The target is a bacterial PqqD family protein with the sequence: MDRGTDPSPDVLHQELGGETVLLNLANEQYFGLDAVGTRVWQLLVETRRAPEVMARLQQEFEVTPERLQADLTALLSELVDAGLVRVGAG

The starting binder is an 89-residue minibinder with the sequence: MSFMYRFEELLKSYAERAEDKPSIEEMEAILDYIAYELNKKFGKGDKKYKVLKKEIDKGFKMIEEGASEEDIRYFVTAVQILYLLVLNN

Here is the predicted structure of the unmutated complex.
Amino acid sequence: MDRGTDPSPDVLHQELGGETVLLNLANEQYFGLDAVGTRVWQLLVETRRAPEVMARLQQEFEVTPERLQADLTALLSELVDAGLVRVGAG
Amino acid sequence: MSFMYRFEELLKSYAERAEDKPSIEEMEAILDYIAYELNKKFGKGDKKYKVLKKEIDKGFKMIEEGASEEDIRYFVTAVQILYLLVLNN
Repeated sequence: MDRGTDPSPDVLHQELGGETVLLNLANEQYFGLDAVGTRVWQLLVETRRAPEVMARLQQEFEVTPERLQADLTALLSELVDAGLVRVGAG
Repeated sequence: MSFMYRFEELLKSYAERAEDKPSIEEMEAILDYIAYELNKKFGKGDKKYKVLKKEIDKGFKMIEEGASEEDIRYFVTAVQILYLLVLNN
């Protein structure tokens, strides 16, 4: 069974100079993503599937799969903790 | 390693990269323009209206109370970023 990874419905996002601003309207908290985080966010919005995001990032960056998996997992955890992304049947 | 950072770091980054530093008068005009656009494009019951209106009002208050030009610039930069968020979502 497949688990989706979706931006939360109350999140606004905007790219500025290769970085991303995120606002969670539900709690009015703001966050930024650097260039790498921005690419992850773009792919997440496009694919809504973490394994697909991983596959796409592996093609774009010269990094070991182990390092990429660790970094992606850490970022996804931060996004979930901030209420910016929901994991589940979405 | 973290690719995500808090609002204060984001704000500092964009404010520091600005090539022109607007005067207090110019920053007040920016707030006026954003307020005009907000009232034109959004209803007062909209969450986006409420959030942006609150920050605009804080900006006008900072100017009225004589906050430093640097503090006003940081805050007006934050309002401009919020305005883009509101417009594009």

All structures and binding effects described here come from computation rather than experiment.

For the binder's Arg6Ile/Val51Trp/Asn89Leu variant, predicted affinity falls relative to the starting design, which remains the running best. Originally, binder Arg6 rests on target Phe31, Val51 in helix 3 lies against target Leu25 and Glu28, and the C-terminal Asn89 touches target Leu12 and hydrogen-bonds to the His13 backbone. The candidate cannot be placed reliably on the target, so its contacts offer no explanation.

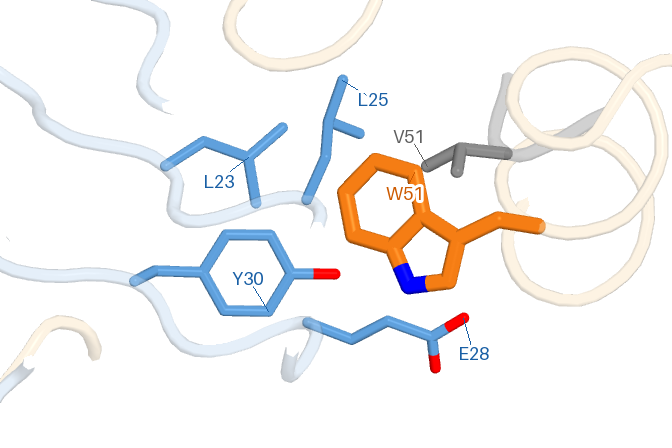
Val51Trp near target Leu23, Leu25, Glu28 and Tyr30, with the old side chain gray, the new one orange and target residues blue. These views use one predicted model apiece and draw its polar contacts as dashes; only those that persist from model to model count as bonds in the text.

The Phe7Gln mutation boosts predicted affinity and is carried forward. In the binder's first helix, both side chains lie against target Tyr30. Nearby, binder Leu10 gains contact with target Phe31 and Gly32, and binder Tyr5 with target Glu19, although binder Ile81 loses target Leu16. The slimmer glutamine may let this region settle more closely against the target strand.

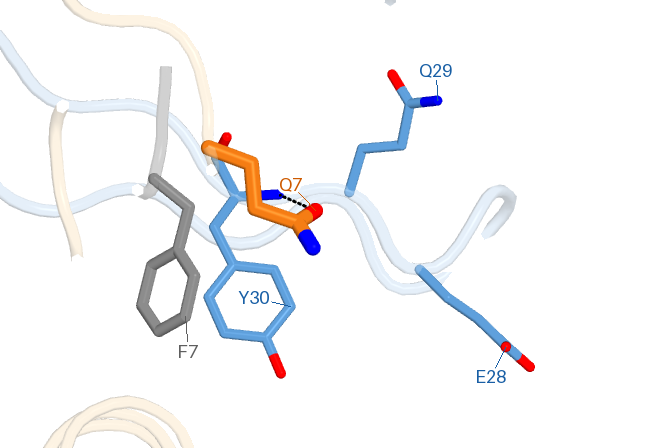
Phe7Gln beside target Glu28, Gln29 and Tyr30.

In modelled binding, the Leu82Asp variant is severely impaired. Leu82, in binder helix 4, covers target Leu23 and Tyr30, and with aspartate no dependable arrangement of the complex emerges. The likely cause is the cost of burying a carboxylate against a largely nonpolar surface.

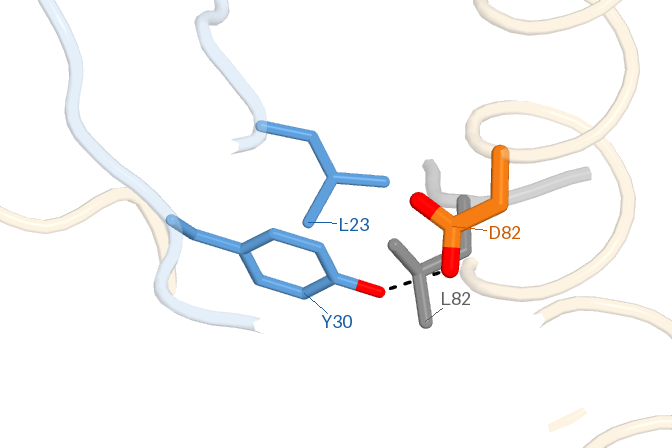
Leu82Asp with target Leu23 and Tyr30.

For the Arg6Phe/Ala78Arg/Ile81Leu variant, computed affinity falls relative to the running best. Binder positions 6 and 78 keep their respective target partners, Phe31 and Tyr30, but Leu81 only grazes target Leu16 and Val21, whereas isoleucine sat firmly on Val21. Binder Leu82 also loses target Leu23, and binder Glu55 approaches the like-charged target Glu28. Looser packing and repulsion could both contribute, though no single mutation can be blamed.

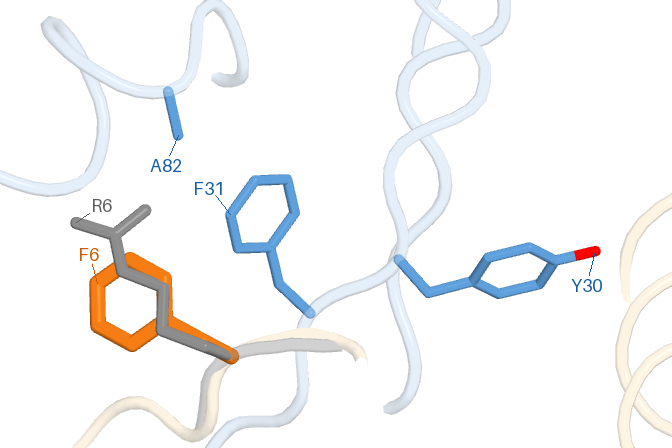
Arg6Phe near target Tyr30, Phe31 and Ala82.

The Asn89Ile mutation is predicted to spare affinity and is not retained. The binder's last residue gives up its contact with target Leu12 and its hydrogen bond to the His13 backbone, while its own backbone bonds to target Gln14. This terminus appears able to exchange one modest attachment for another.

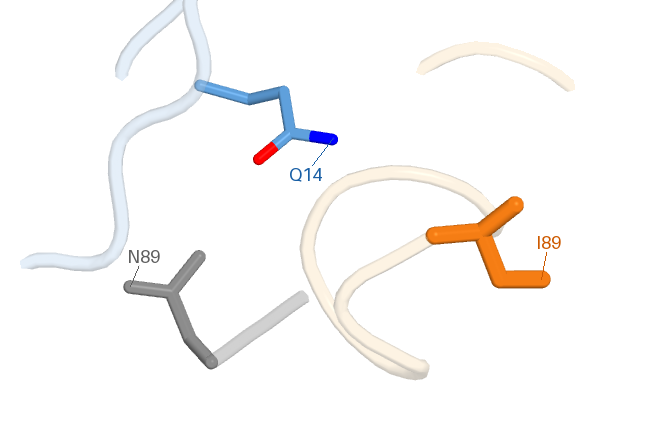
Asn89Ile beside target Gln14, with the old binder superimposed on the new pose.

In predicted binding, the Tyr5Lys/Leu11Met/Lys54Glu variant is essentially unchanged, and the running best stands. Binder Lys5 loses the tyrosine's hydrogen bond to target Glu19 and its packing there and along Gly32 to Asp34, but preserves the backbone bond to Gly32. Binder Met11 meets target Tyr30 as leucine did, while position 54 trades a salt bridge with target Glu28 for a like-charge encounter. The contacts do not explain why these losses cost so little.

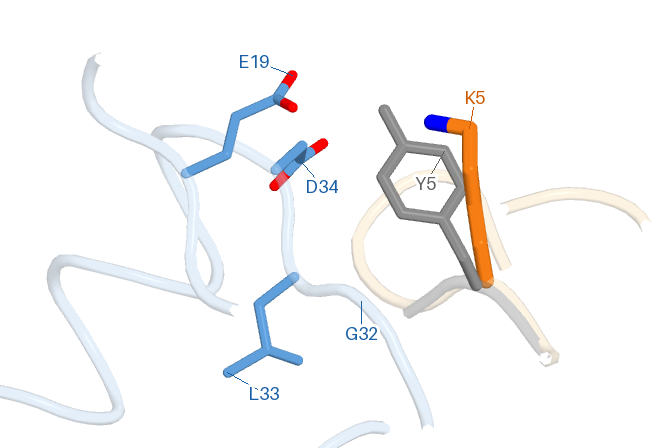
Tyr5Lys with target Glu19, Gly32, Leu33 and Asp34.

For the Lys47Arg variant, predicted affinity rises, making it the running best. The lysine in binder helix 3 touches only target Leu25 in the preceding model; arginine keeps that contact and forms a salt bridge with target Asp10. Lysine made this bridge in the starting design, so the longer side chain and broad guanidinium group may simply hold it more consistently.

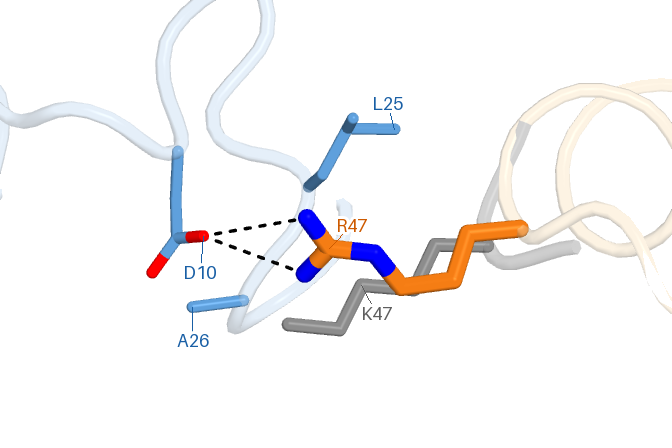
Lys47Arg near target Asp10, Leu25 and Ala26.

The Met4Phe/Ile24Val/Leu82Asn mutations compromise computed affinity. In the binder's N-terminal loop, Phe4 retains methionine's contacts with target Phe31, Leu33 and Glu78 and adds Leu79, Ala82 and Leu84. Binder position 24 has no persistent target partner in either form. Binder Asn82 hydrogen-bonds to target Tyr30 but abandons Leu23, and the hydrogen bonds from binder Ser2 to target Glu78 and binder Tyr5 to target Glu19 disappear. A penalty for polarity at position 82 would agree with the aspartate result, although it is not isolated here.

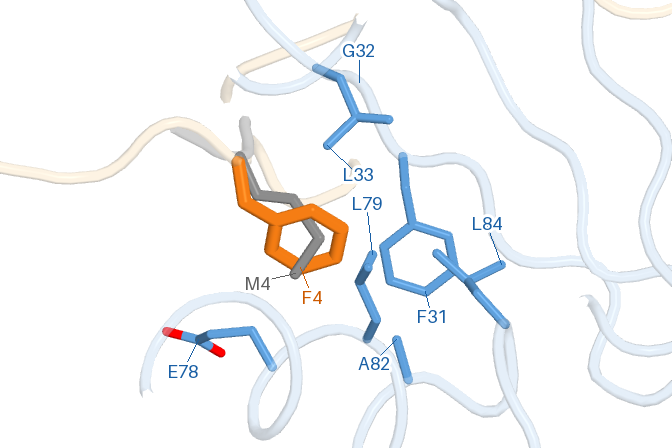
Met4Phe among target Phe31, Leu33, Glu78, Leu79, Ala82 and Leu84.

Modelled binding of the Gln7Ile/Leu10Pro/Leu82Met variant is greatly impaired, and its placement on the target is uncertain. In the running best, binder Gln7 hydrogen-bonds to target Tyr30, Leu10 covers target Val21, Phe31 and Gly32, and Leu82 meets target Leu23 and Tyr30. Proline lacks a backbone amide hydrogen and may disrupt helix 1, but the other mutations could also matter.

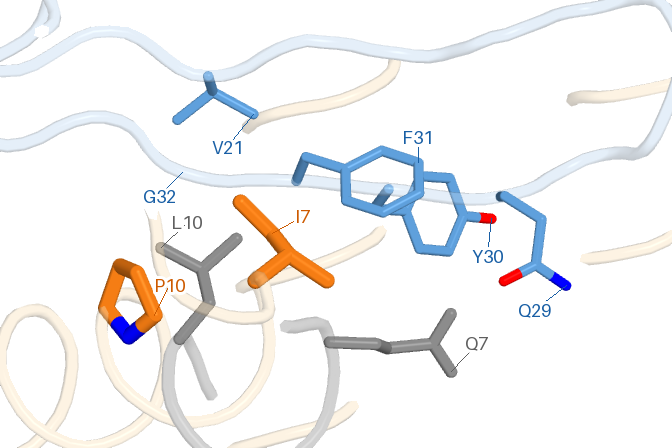
Gln7Ile and Leu10Pro with target Val21 and Gln29 to Gly32.

For the Met4Phe variant, expected affinity stays level with the running best, which is kept. The ring extends methionine's contacts to target Leu75, Leu79 and Leu84, spanning a hydrophobic patch between strand and helix. However, binder Ser2, Tyr5 and Tyr14 lose their respective hydrogen bonds to target Glu78, Glu19 and the Leu16 backbone, which may cancel the benefit.

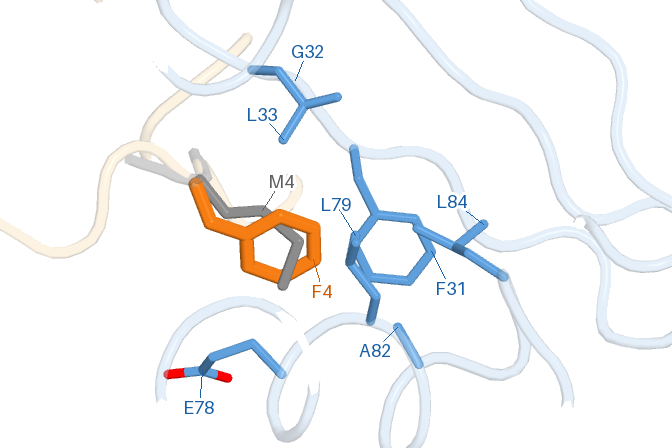
Met4Phe with target Phe31, Gly32, Leu33, Glu78, Leu79 and Leu84.

The Met4Phe/Tyr5Lys/Ser13Tyr mutations boost predicted affinity, and all are carried forward. Binder Phe4 again spans the hydrophobic patch, and Lys5 keeps only the backbone bond to target Gly32. In helix 1, where serine had no lasting contact, Tyr13 lies against target Glu19 and hydrogen-bonds to it. It plausibly takes over the role that Tyr5 gives up, but the gain can be assigned only to the combination.

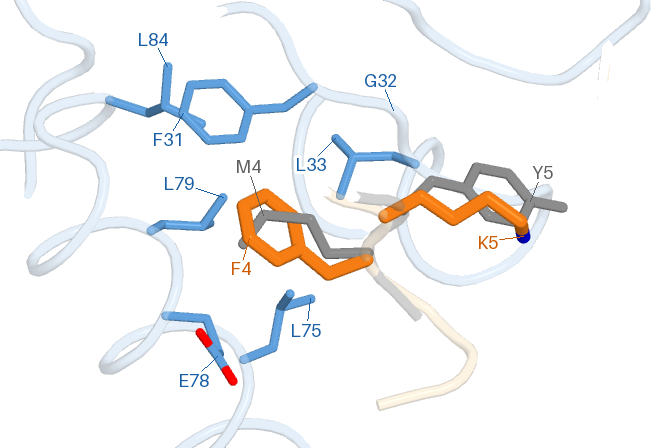
Met4Phe and Tyr5Lys near target Phe31 to Leu33, Leu75, Glu78, Leu79 and Leu84.

In computed binding, the Met1Ser/Leu11Ala/Leu85Val variant is improved, and it becomes the running best. Binder Ser1 replaces methionine's packing against target Ala74 and Leu75 with backbone and side-chain hydrogen bonds to Glu78. Binder Ala11 scarcely reaches target Tyr30, leucine's former partner, while neighbouring Leu10 gains target Tyr30 and Val21. In helix 4, Val85 keeps target Leu12 and Val21 but exchanges His13, Leu22 and Leu23 for Gln14, to which binder Asn88 now hydrogen-bonds. Smaller side chains may let their neighbours fit better, outweighing losses such as a salt bridge from binder Arg6 to target Glu78.

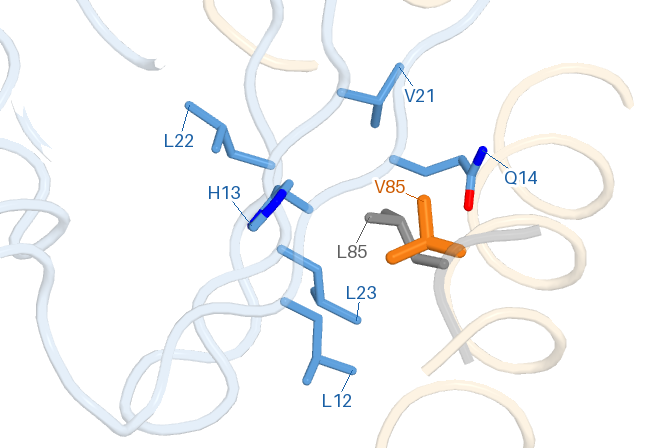
Leu85Val beside target Leu12 to Gln14 and Val21 to Leu23.

For the Ser1Arg/Arg6Val/Lys48Val variant, predicted affinity falls steeply relative to the running best. Binder Arg1 forfeits serine's hydrogen bonds to target Glu78. Binder Val6 merely brushes target Tyr30 and Phe31, where arginine lay against Phe31, and Val48 in helix 3 keeps target Leu25 but loses Leu12. Each mutation removes an interaction, so the damage may be cumulative.

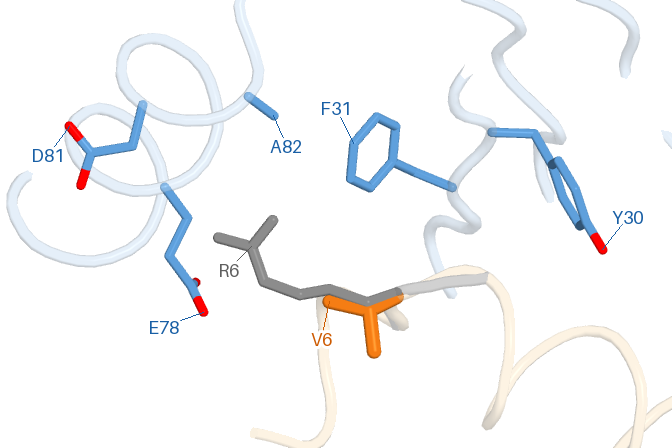
Arg6Val near target Tyr30, Phe31, Glu78, Asp81 and Ala82.

The Phe3Tyr mutation spares modelled affinity and is not adopted. Either aromatic residue in this binder loop rests against target Asp34, Val36, Asp71 and Leu75 and pairs with the Asp34 backbone. The added hydroxyl bonds to target Asp71, perhaps only repaying the cost of removing water from both groups.

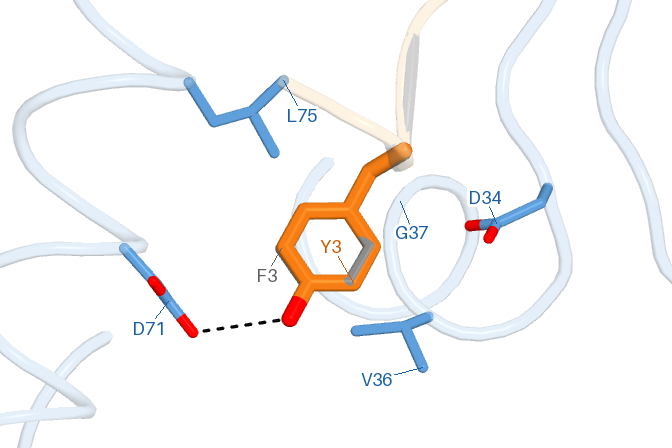
Phe3Tyr among target Asp34, Val36, Gly37, Asp71 and Leu75.

Predicted binding of the Arg6Leu/Gln7Met/Ile81Tyr variant is severely impaired. Binder Leu6 still meets target Phe31, and Tyr81 shifts from target Val21 to Leu16. Binder Met7 loses glutamine's hydrogen bonds to the target Tyr30 backbone and spreads over Val21, Tyr30 and Phe31, the very residues that binder Leu10 relinquishes. This suggests that a nonpolar residue at position 7 competes with Leu10 for the same surface.

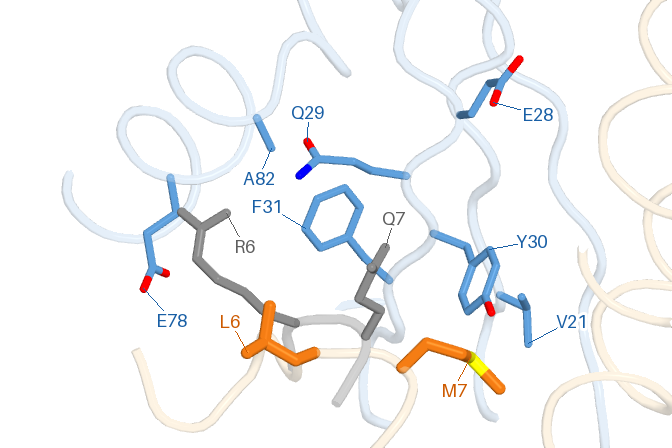
Gln7Met and Arg6Leu with target Val21, Glu28 to Phe31, Glu78 and Ala82.

For the Asn88Phe variant, computed affinity stays level, leaving the running best in place. Near the end of binder helix 4, phenylalanine maintains contact with target Gln14 but cannot reproduce asparagine's hydrogen bond. Either that bond contributes little or the ring compensates for it.

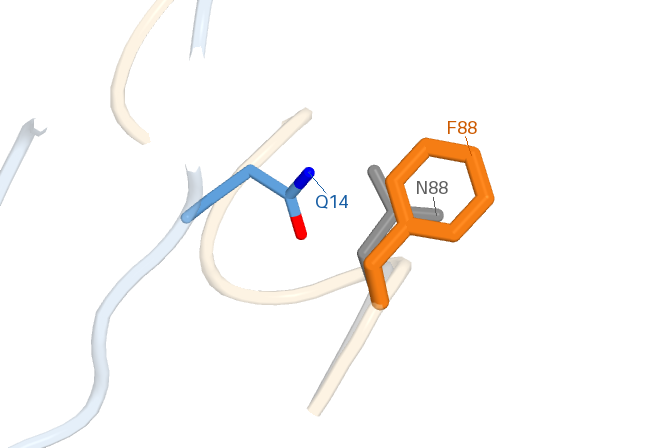
Asn88Phe beside target Gln14.

The Arg6Trp mutation compromises predicted affinity. The indole preserves this binder loop residue's contact with target Phe31 and adds target Ala82, so the contacts alone do not account for the decline. Arginine's flexibility and positive charge may better suit a site bordered by target Glu78 and Asp81.

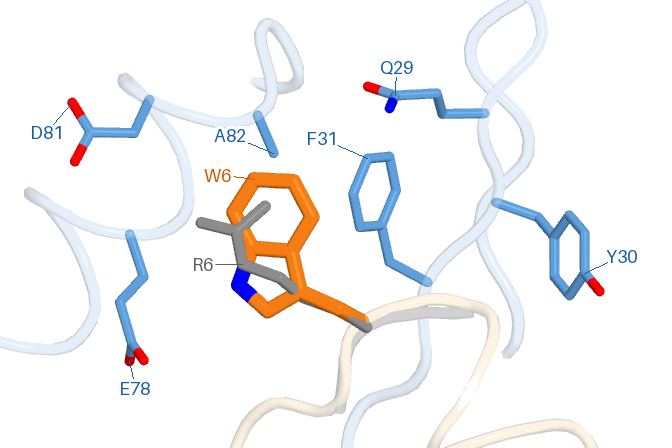
Arg6Trp near target Gln29 to Phe31, Glu78, Asp81 and Ala82.

In modelled binding, the Lys5Ala/Gln7Leu/Ile81Ala variant is greatly impaired. Binder Ala5 retains the backbone bond to target Gly32, while Ala81 only skims target Leu16 and isoleucine's partner, Val21. Binder Leu7 behaves as methionine did: the bonds to the target Tyr30 backbone vanish, and it takes over target Val21, Tyr30 and Phe31 from binder Leu10. The recurrence points to position 7, although both candidates also replace Ile81.

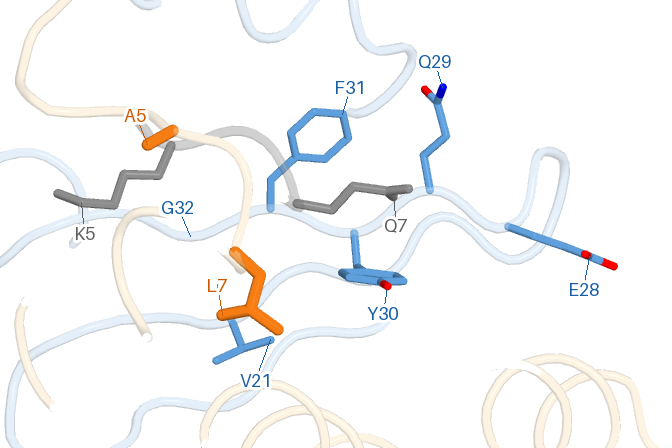
Gln7Leu and Lys5Ala with target Val21 and Glu28 to Gly32.

The Lys48Gly mutation is expected to spare affinity and is not retained. The lysine in binder helix 3 lies across target Leu12 and Leu25, whereas glycine makes only marginal contact with Leu25. Binder Asn88 also loses its hydrogen bond to target Gln14, suggesting that these interactions are of secondary importance.

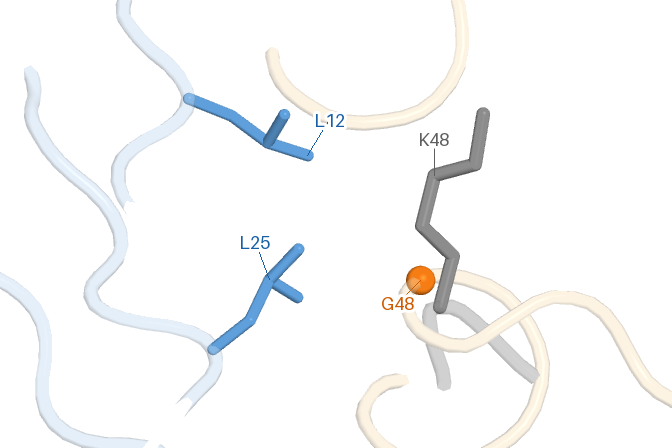
Lys48Gly beside target Leu12 and Leu25.

The best design overall carries Met1Ser/Met4Phe/Tyr5Lys/Phe7Gln/Leu11Ala/Ser13Tyr/Lys47Arg/Leu85Val and is predicted to bind far better than the starting design. Its sequence is: SSFFKRQEELAKYYAERAEDKPSIEEMEAILDYIAYELNKKFGKGDRKYKVLKKEIDKGFKMIEEGASEEDIRYFVTAVQILYLVVLNN

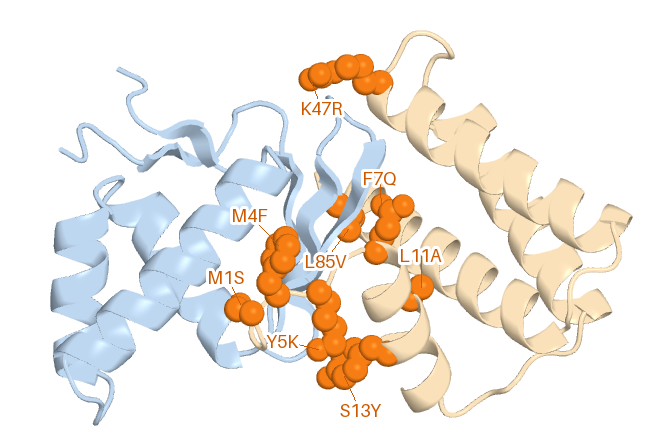
The whole final complex, with the target pale blue, the binder pale orange and side chains that differ from the start as orange spheres.

Against this target, the predictions favor a binder whose residues 3, 5 and 7 pair through their backbones with target Asp34, Gly32 and Tyr30. Along that binder segment, position 3 suits phenylalanine or tyrosine, position 4 a large hydrophobic residue, position 6 arginine and position 7 glutamine, while the side chain at position 5 seems more negotiable. Nonpolar binder residues Leu10, Ile81, Leu82 and Val85 cover the target's strand surface around Leu12, Val21, Leu23 and Tyr30. Around this core, the favored design supplies partners for the target's acidic residues: binder Arg47 for Asp10 and, on the evidence of combined mutations, binder Tyr13 for Glu19 and binder Ser1 for Glu78.

Binder positions 48, 88 and 89 each tolerate a very different side chain. The predictions disfavor aspartate at position 82 and tryptophan at position 6. Less directly, they also argue against a neutral polar residue at 82, other nonpolar residues at 6, replacement of Ile81, proline in helix 1, and nonpolar side chains at position 7, which may crowd Leu10 off the target.